Q: What is the target, and where does the antibody sit?

A: It is the protein ElaA, possibly just one domain of it. The site spans helices, strands and loops, mixing charged, polar and aromatic side chains. All structures and outcomes here come from prediction, with nothing measured in the lab.

Q: Here is the target: MTLSWTCKKFNDLSLTELYELLQLRSEVFVVEQACAFQDIDGQDMAAYHLLGHTPDGKLAAYARLFDAGIAYEEVSIGRVIVAPKFRRFGLGQELMRQAIAHCEQYFAPQPIKIGAQQYLERFYSSFGFVQCGDMYLEDGIPHIPMRRS

And the starting Fv: VH: EVQLQESGPSLVKPSQTLSLTCSVTGDSITRYLLSWIRKFPGNKLEYMGYIDFNGNIDYHPSLKSRISITRDTSKNQYYLQLNSVTTEDTATYYCARANLRYWGQGTSVTVSS VL: DIVLTQSPATLSVTPGDSVSLSCRASQSVWIFLHWYQQKSHESPRLLIKYVKKLLSGIPSRFSGSGSGTDFTLSINSVETEDFGMYFCQQDFSDPYTFGGGTKLEIK

This is the structural model for those sequences.
């Protein structure tokens, strides 16, 4: 399955694009994870939003990208999602390749820091991320900070 | 070290097509978003558009009918074409990468009969 | 289009003076306001991103401040290599736009 990739600053999103990405984040991080937290955290206006659409226009993949000095001292990738309906197509690897490539093209090559859910450590390690701090709980879910040089 | 260098004619006649090249050394262009910017006499800067590493293009709306940004990955070059030029297109033209973080040296173009 | 108005157009100072350069946006650009320097016969150089983030290799005498529509580039104790043009630039909304520039020149 080949996705169509777009990456837009907050103000360049259409209302429909904004609604759909927030709906997907709510579905995954709040409903599916059964975790009541404020996913819409006031940082979306300072971010680039990476969207992966299917050929028939369904939002299948998403990530939120920050330049250095906004979320972390480093460049950051967060809110990494493959929509539940599309998880059987290997899209998580393509999403991460695209996120890293977009960070490099917009922000120049720089270190990238993520707050990874701990069970995904091997997945992120395959892209060159290395744990850079102790495990912590975020809304009751184990996370580890990881950095890609 | 990655470097950008603009090249092309310094003089173009009105109604002709301006064609410029941005040559990249030190890395493959398949990893870059490349933008074109111009500086008019009087120090006014204008963003013209970009091409990203996937080949997606965005143009400034005022130029959309006459501008073309392309690339040739085998030559490690980006290209700007601006059709139907007038004297108001006289400017120094720059290529820049990483969302205007790094700029080439610029090339001056005069549109005159 | 978002218009960026820079003032003053020209600022004449003696090395050692401290100066402030103004950039005003016609509508809010949030944090998406950046500062460039361009010296004679050189290409623009990015000094500051996102209002106040100083780029690596830029002297600490440069700083940025402001929010929303009103922004300032400050140079504490101007040095002789600082003379040239300064531009603000926004990338909050397409099309990206630049200010008209402030020329910093020796008195």
């Amino acid at each position: 399955m080949t996705l169509s990739w777009t990456c837009k600053k907050f103000n360049d999103l259409s209302l429909t694009e904004l609604y759909e990405l927030l709906q997907l984040r709510s579905e995954v991080f709040v409903v599916e994870q059964a975790c009541a937290f404020q996913d819409i955290d006031g940082q979306d206006m300072a971010a680039y939003h990476l969207l992966g659409h299917t050929p028939d226009g369904k939002l299948a993949a998403y990530a939120r990208l920050f330049d250095a000095g906004i979320a972390y001292e480093e460049v950051s990738i967060g809110r990494v999602i493959v929509a539940p309906k599309f998880r059987r197509f290997g899209l998580g690897q393509e999403l991460m390749r695209q996120a890293i490539a977009h960070c490099e093209q917009y922000f120049a090559p720089q270190p990238i820091k993520i707050g990874a859910q701990q069970y995904l450590e091997r997945f992120y390690s395959s892209f060159g991320f290395v744990q850079c701090g102790d495990m912590y709980l975020e809304d009751g879910i184990p996370h580890i900070p990881m950095r890609r040089s | 070290e990655v470097q950008l260098q603009e090249s092309g004619p310094s003089l173009v006649k009105p109604s002709q097509t301006l064609s410029l090249t941005c040559s990249v050394t030190g890395d493959s262009i398949t990893r870059y978003l490349l933008s074109w910017i111009r500086k008019f006499p009087g120090n006014k800067l204008e963003y013209m558009g970009y091409i990203d590493f996937n080949g997606n293009i965005d143009y400034h709306p005022s130029l959309k009918s006459r501008i073309s940004i392309t690339r040739d990955t085998s030559k490690n070059q980006y290209y700007l074409q601006l059709n139907s030029v007038t004297t108001e297109d006289t400017a120094t033209y720059y290529c820049a990468r990483a969302n205007l973080r790094y700029w080439g040296q610029g090339t001056s173009v005069t549109v005159s009969s | 289009d978002i218009v960026l108005t820079q003032s003053p157009a020209t600022l004449s100072v003696t090395p050692g003076d401290s100066v402030s350069l103004s950039c005003r946006a016609s509508q809010s650009v949030w944090i998406f306001l950046h500062w460039y320097q361009q010296k004679s016969h050189e290409s623009p150089r990015l000094l500051i991103k996102y209002v106040k983030k100083l780029l690596s290799g830029i002297p600490s005498r440069f700083s940025g401040s402001g929010s929303g529509t009103d922004f300032t580039l400050s140079i504490n104790s101007v040095e002789t290599e600082d003379f040239g043009m300064y531009f603000c630039q926004q990338d909050f909304s397409d099309p990206y736009t630049f200010g008209g520039g402030t020329k910093l020149e020796i008195k």

How are residues named?

A: Numbering is sequential along each chain. HC and LC mark the antibody's heavy and light chains; unmarked residues are the target's.

Q: The first design changes LC Asp94, close to Asp12, to Thr. What happens?

A: It ranks better and becomes the current lead. Threonine only grazes Asp12, so the likely benefit is relief of repulsion between two negative charges. HC Asn99 also gains a hydrogen bond to the Tyr106 backbone.

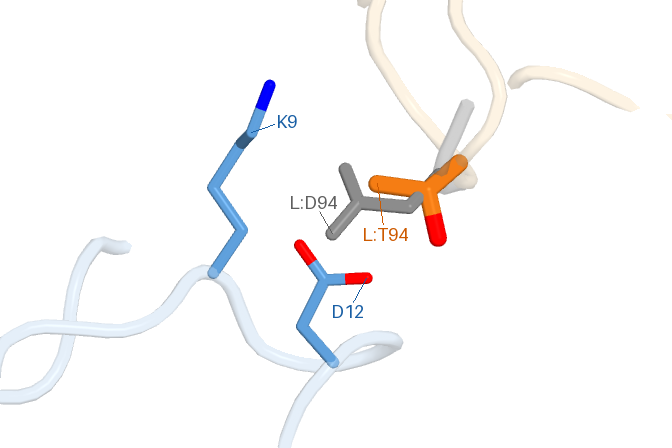
LC Asp94 to Thr near Lys9 and Asp12, with the old side chain gray, the new orange and target residues blue. Here and below, any dashes link polar atoms that lie close in one sampled model; the text follows the consensus of the predictions, so the two can differ.

Q: What about LC Val51 to Ile, where valine makes no lasting target contact?

A: This is a better predicted binder and is kept. Isoleucine makes none either, so contacts don't explain the gain.

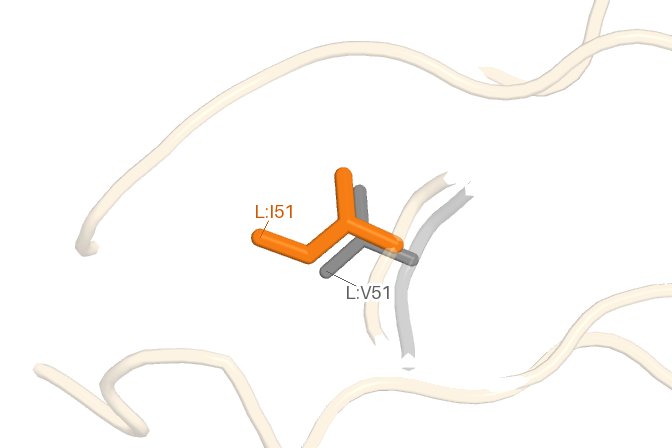
LC Val51 to Ile, with no target residue close enough to draw.

Q: Take HC Arg31 to Lys, LC Tyr50 to Met and LC Tyr96 to Arg. In the current lead, the arginine grazes Gln105, LC Tyr50 hydrogen-bonds to Asp67 and rests against it and Ile70, and LC Tyr96 hydrogen-bonds to Asp12.

A: The design ranks lower. Lysine still grazes Gln105 and methionine keeps the packing, but both tyrosine hydrogen bonds vanish, and LC Arg96 puts positive charge beside Lys9. Any of these changes could contribute.

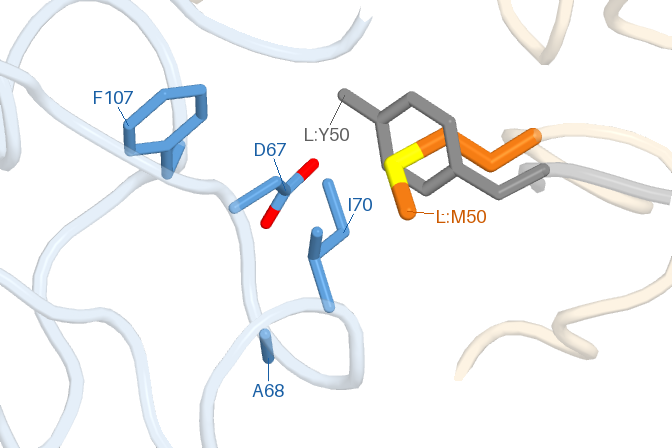
LC Tyr50 to Met beside Asp67, Ala68, Ile70 and Phe107.

Q: And HC Phe53 to Ile, HC Ala98 to Asn and LC Lys49 to Arg? The phenylalanine lies against Ala101, His102 and Gln105, the alanine meets Ala108, and the lysine brushes Asp67.

A: Together they are expected to help, and all are carried forward. Isoleucine preserves the contacts, while arginine touches the target only lightly. HC Asn98 adds hydrogen bonds to the backbone of Glu104 and Gln105, which a methyl side chain cannot make. That is a plausible reason, though not isolated.

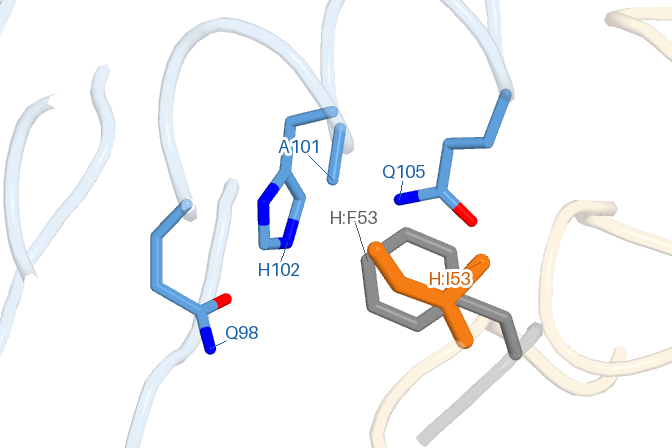
HC Phe53 to Ile beside Gln98, Ala101, His102 and Gln105.

Q: How about HC Leu33 to Met, HC Ile53 to Leu, HC Asn56 to Asp and HC Tyr102 to Asp? Respectively, they contact Gln105 and Tyr106, cover Ala101, His102 and Gln105, hydrogen-bond to the Trp5 backbone, and skim Ala108.

A: This ranks far worse. Methionine holds its contacts, but HC Leu53 loses Ala101 and His102, and neither aspartate engages the target. Thinner packing and the lost Trp5 bond may both matter.

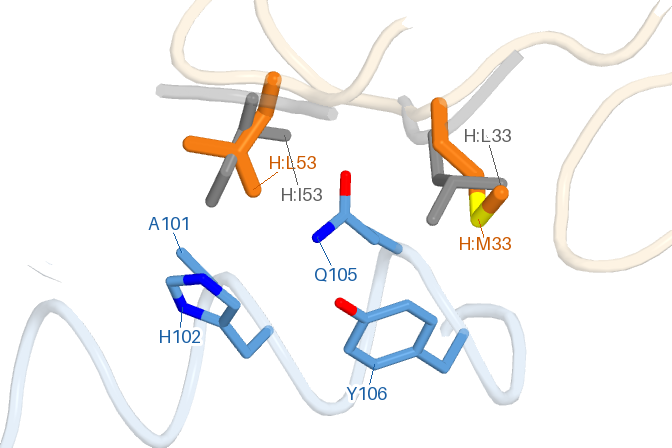
HC Ile53 to Leu and HC Leu33 to Met, with Ala101, His102, Gln105 and Tyr106.

Q: Consider HC Asp52 to Asn, HC Asn98 to Gly, LC Phe32 to Glu and LC Phe92 to Lys. The aspartate grazes Gln105, the asparagine bonds to target backbone, LC Phe32 touches Lys9 and Ala46, and LC Phe92 touches Asn11.

A: It is a much poorer predicted binder, with no reliable placement on the target and so no contacts to read. Removing an anchoring amide and two rings at once may be too much.

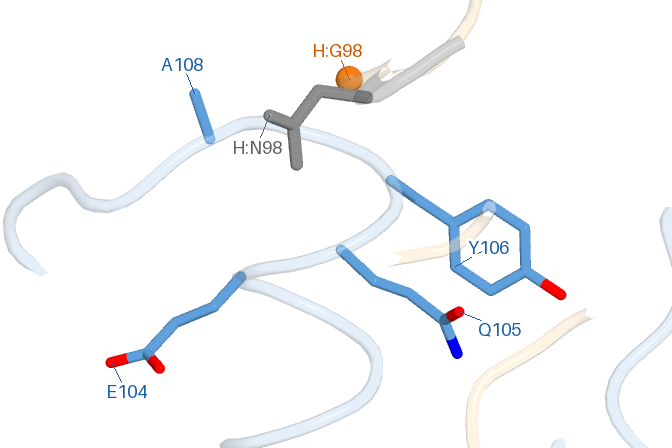
HC Asn98 to Gly near Glu104, Gln105, Tyr106 and Ala108.

Q: What does LC Tyr50 to Phe do alone, given that tyrosine's contacts with Asp67 and Ile70?

A: It is expected to hurt. The ring still meets Asp67, but the hydrogen bond and Ile70 contact go. Methionine lacked that bond too, suggesting the hydroxyl matters.

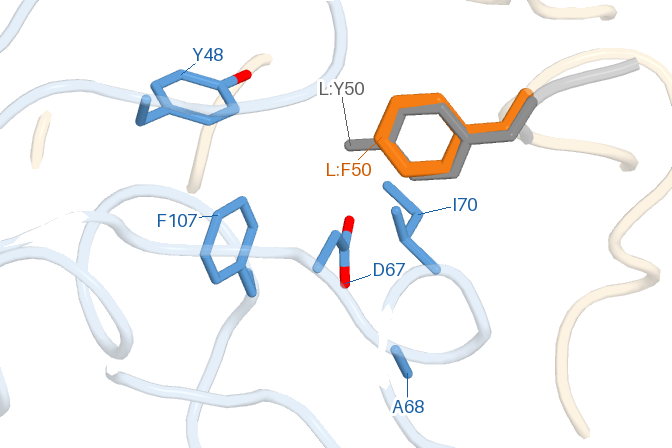
LC Tyr50 to Phe among Tyr48, Asp67, Ala68, Ile70 and Phe107.

Q: And LC Ser93 to Asn, where serine hydrogen-bonds to Asn11?

A: The design ranks lower. Asparagine also bonds to Asn11, so the contacts leave the drop unexplained.

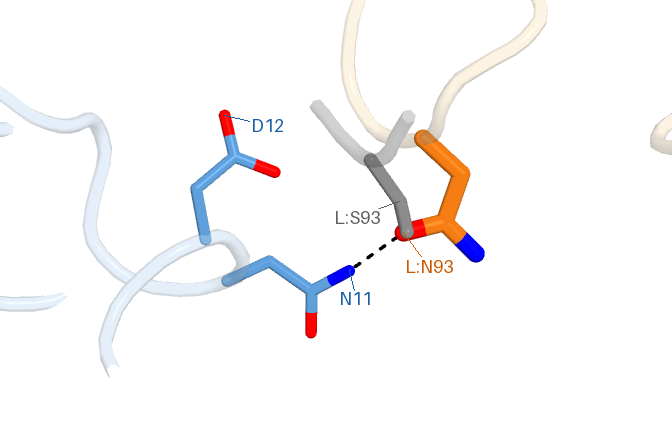
LC Ser93 to Asn beside Asn11 and Asp12.

Q: Now HC Tyr32 to Phe, HC Asn54 to Asp, LC Phe32 to Asn and LC Ser93 to Arg. In order, they brush Gln105, hydrogen-bond to His102, touch Lys9 and Ala46, and hydrogen-bond to Asn11.

A: This ranks higher and becomes the current lead. HC Asp54 keeps the His102 bond and adds contact with Trp5. HC Phe32 and LC Arg93 touch only lightly, and LC Asn32 has no lasting contact. New backbone hydrogen bonds, from HC Leu33 to Gln105 and LC Phe92 to Asn11, may outweigh the losses, but no single substitution can be credited.

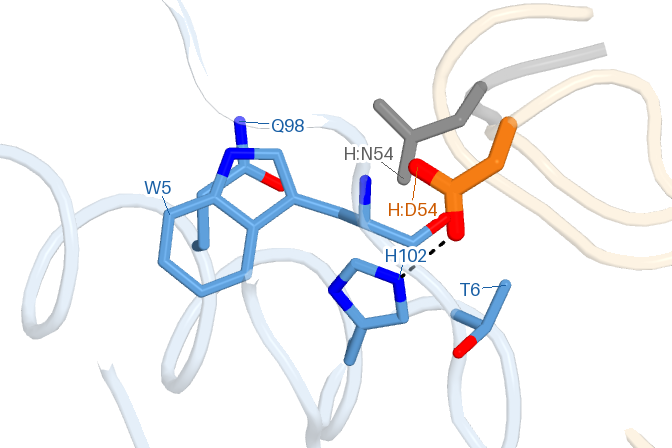
HC Asn54 to Asp near Trp5, Thr6, Gln98 and His102.

Q: What about HC Asp52 to Met, where aspartate just reaches Gln105?

A: It is expected to hurt greatly. Methionine settles against Gln105 and Tyr106, but HC Leu33 loses its Gln105 packing, and HC Ile53 loses Ala101 and its backbone bond to Gln105. The longer side chain seems to displace its neighbours.

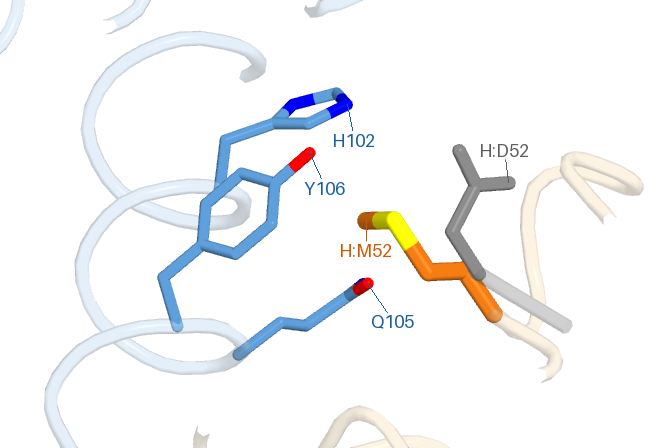
HC Asp52 to Met beside His102, Gln105 and Tyr106.

Q: Take HC Ile29 to Val, HC Ile57 to Thr, HC Leu100 to Ile and LC Leu55 to Met, all positions without lasting target contact.

A: The design ranks better, so these are kept. The replacements also stay off the target, but LC Arg49 gains a hydrogen bond to the Ala68 backbone, hinting at an indirect adjustment of the loops.

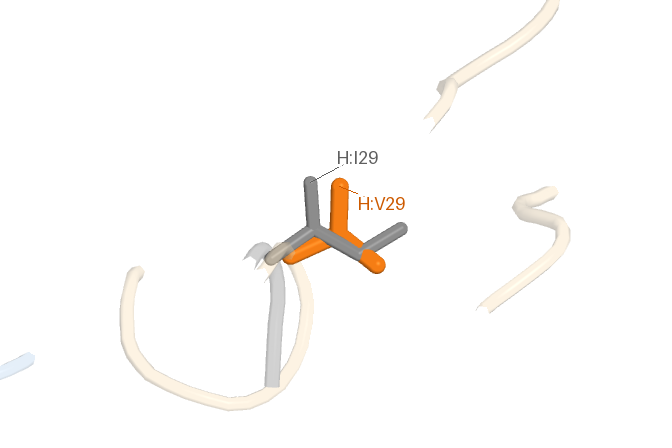
HC Ile29 to Val, with no target residue within drawing range.

Q: And HC Arg31 to Ile? In the current lead, arginine forms a salt bridge with Glu104.

A: That gives a poorer predicted binder. Isoleucine makes a backbone bond to Gln105 but cannot pair with the acid, and HC Leu33 and HC Ile53 lose some contacts. Gains elsewhere apparently don't compensate.

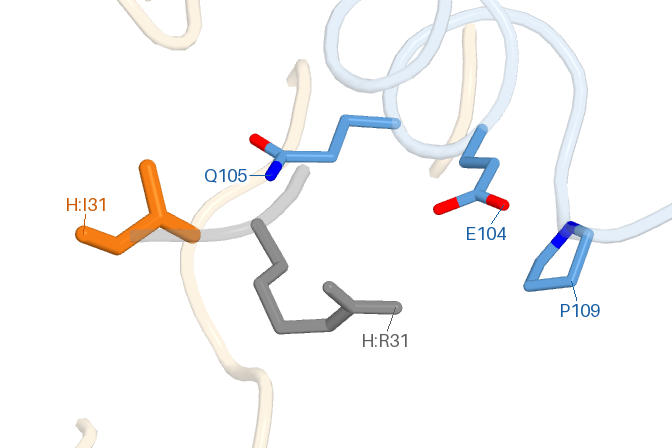
HC Arg31 to Ile near Glu104, Gln105 and Pro109.

Q: What of LC Phe92 to Leu? Its ring meets Asn11 and Met45, and its backbone bonds to Asn11.

A: It ranks about the same and is not adopted. Leucine keeps both Asn11 interactions and drops Met45, suggesting that contact adds little.

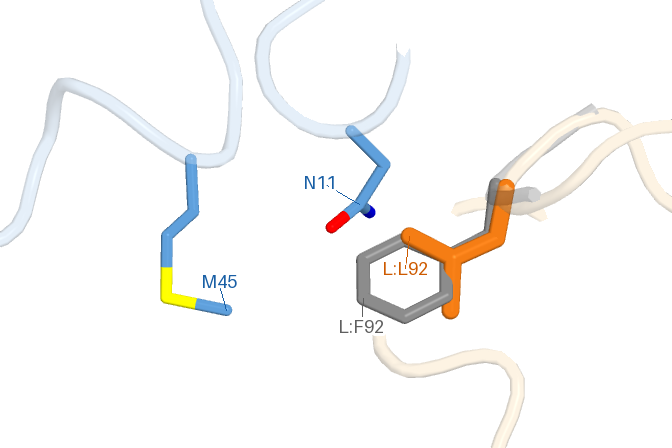
LC Phe92 to Leu beside Asn11 and Met45.

Q: And LC Phe92 to His, replacing that same ring?

A: The ranking is essentially unchanged, so phenylalanine stays. Histidine keeps the backbone bond and adds another hydrogen bond to Asn11. LC Asn32 picks up Lys9 as LC Asp91 loses contacts there, perhaps an even trade.

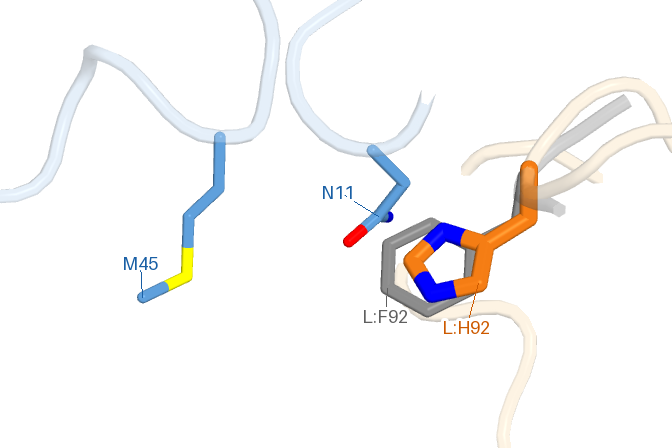
LC Phe92 to His beside Asn11 and Met45.

Q: Consider HC Leu33 to Trp, HC Ile53 to Leu, HC Tyr102 to Arg and LC Arg93 to Gln. The first two grip the helix around Gln105; the others skim Ala108 and Asn11, respectively.

A: This ranks far lower. Tryptophan reaches Tyr48 and Tyr106 but abandons Gln105. HC Leu53 still covers the helix, though without the backbone bond; arginine makes no lasting contact, and glutamine only skims Asn11. The bulky ring may unseat the helix, but its effect is not isolated.

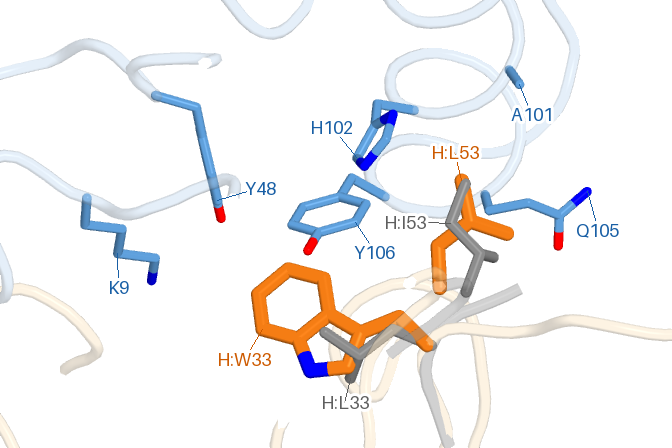
HC Ile53 to Leu and HC Leu33 to Trp, with Lys9, Tyr48, Ala101, His102, Gln105 and Tyr106.

Q: Which design is best overall?

A: The eleventh, a far better predicted binder than the start, with a confidently modelled interface: VH: EVQLQESGPSLVKPSQTLSLTCSVTGDSVTRFLLSWIRKFPGNKLEYMGYIDIDGNTDYHPSLKSRISITRDTSKNQYYLQLNSVTTEDTATYYCARNNIRYWGQGTSVTVSS VL: DIVLTQSPATLSVTPGDSVSLSCRASQSVWINLHWYQQKSHESPRLLIRYIKKLMSGIPSRFSGSGSGTDFTLSINSVETEDFGMYFCQQDFRTPYTFGGGTKLEIK

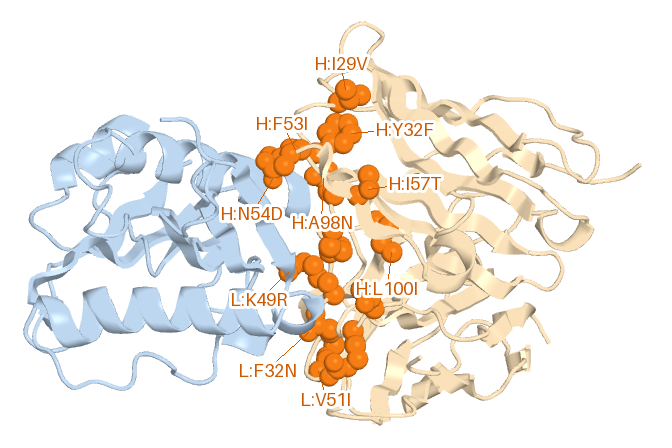
The final complex, target pale blue and binder pale orange, with side chains that differ from the start as orange spheres.

Q: What does this target want from a binder?

A: The predictions favor a close fit around Gln105: moderate-sized aliphatic side chains at HC 33 and 53, an amide at HC 98 for the target's backbone, and a short residue at HC 52. They also favor polar pairing: HC Arg31 with Glu104, HC Asp54 with His102, HC Asn99 with Tyr48, HC Arg101 and LC Arg49 with Asp67, LC Asp91 with Lys9, and tyrosine hydroxyls at LC 50 and 96 for Asp67 and Asp12. LC 92 is tolerant, probably because its backbone does the bonding.

They disfavor an acid at LC 94, methionine at HC 52, and losing the HC 31 charge or LC 50 hydroxyl. Positive charge beside Lys9 and bulk at HC 33 also look risky, though both appear only alongside other substitutions.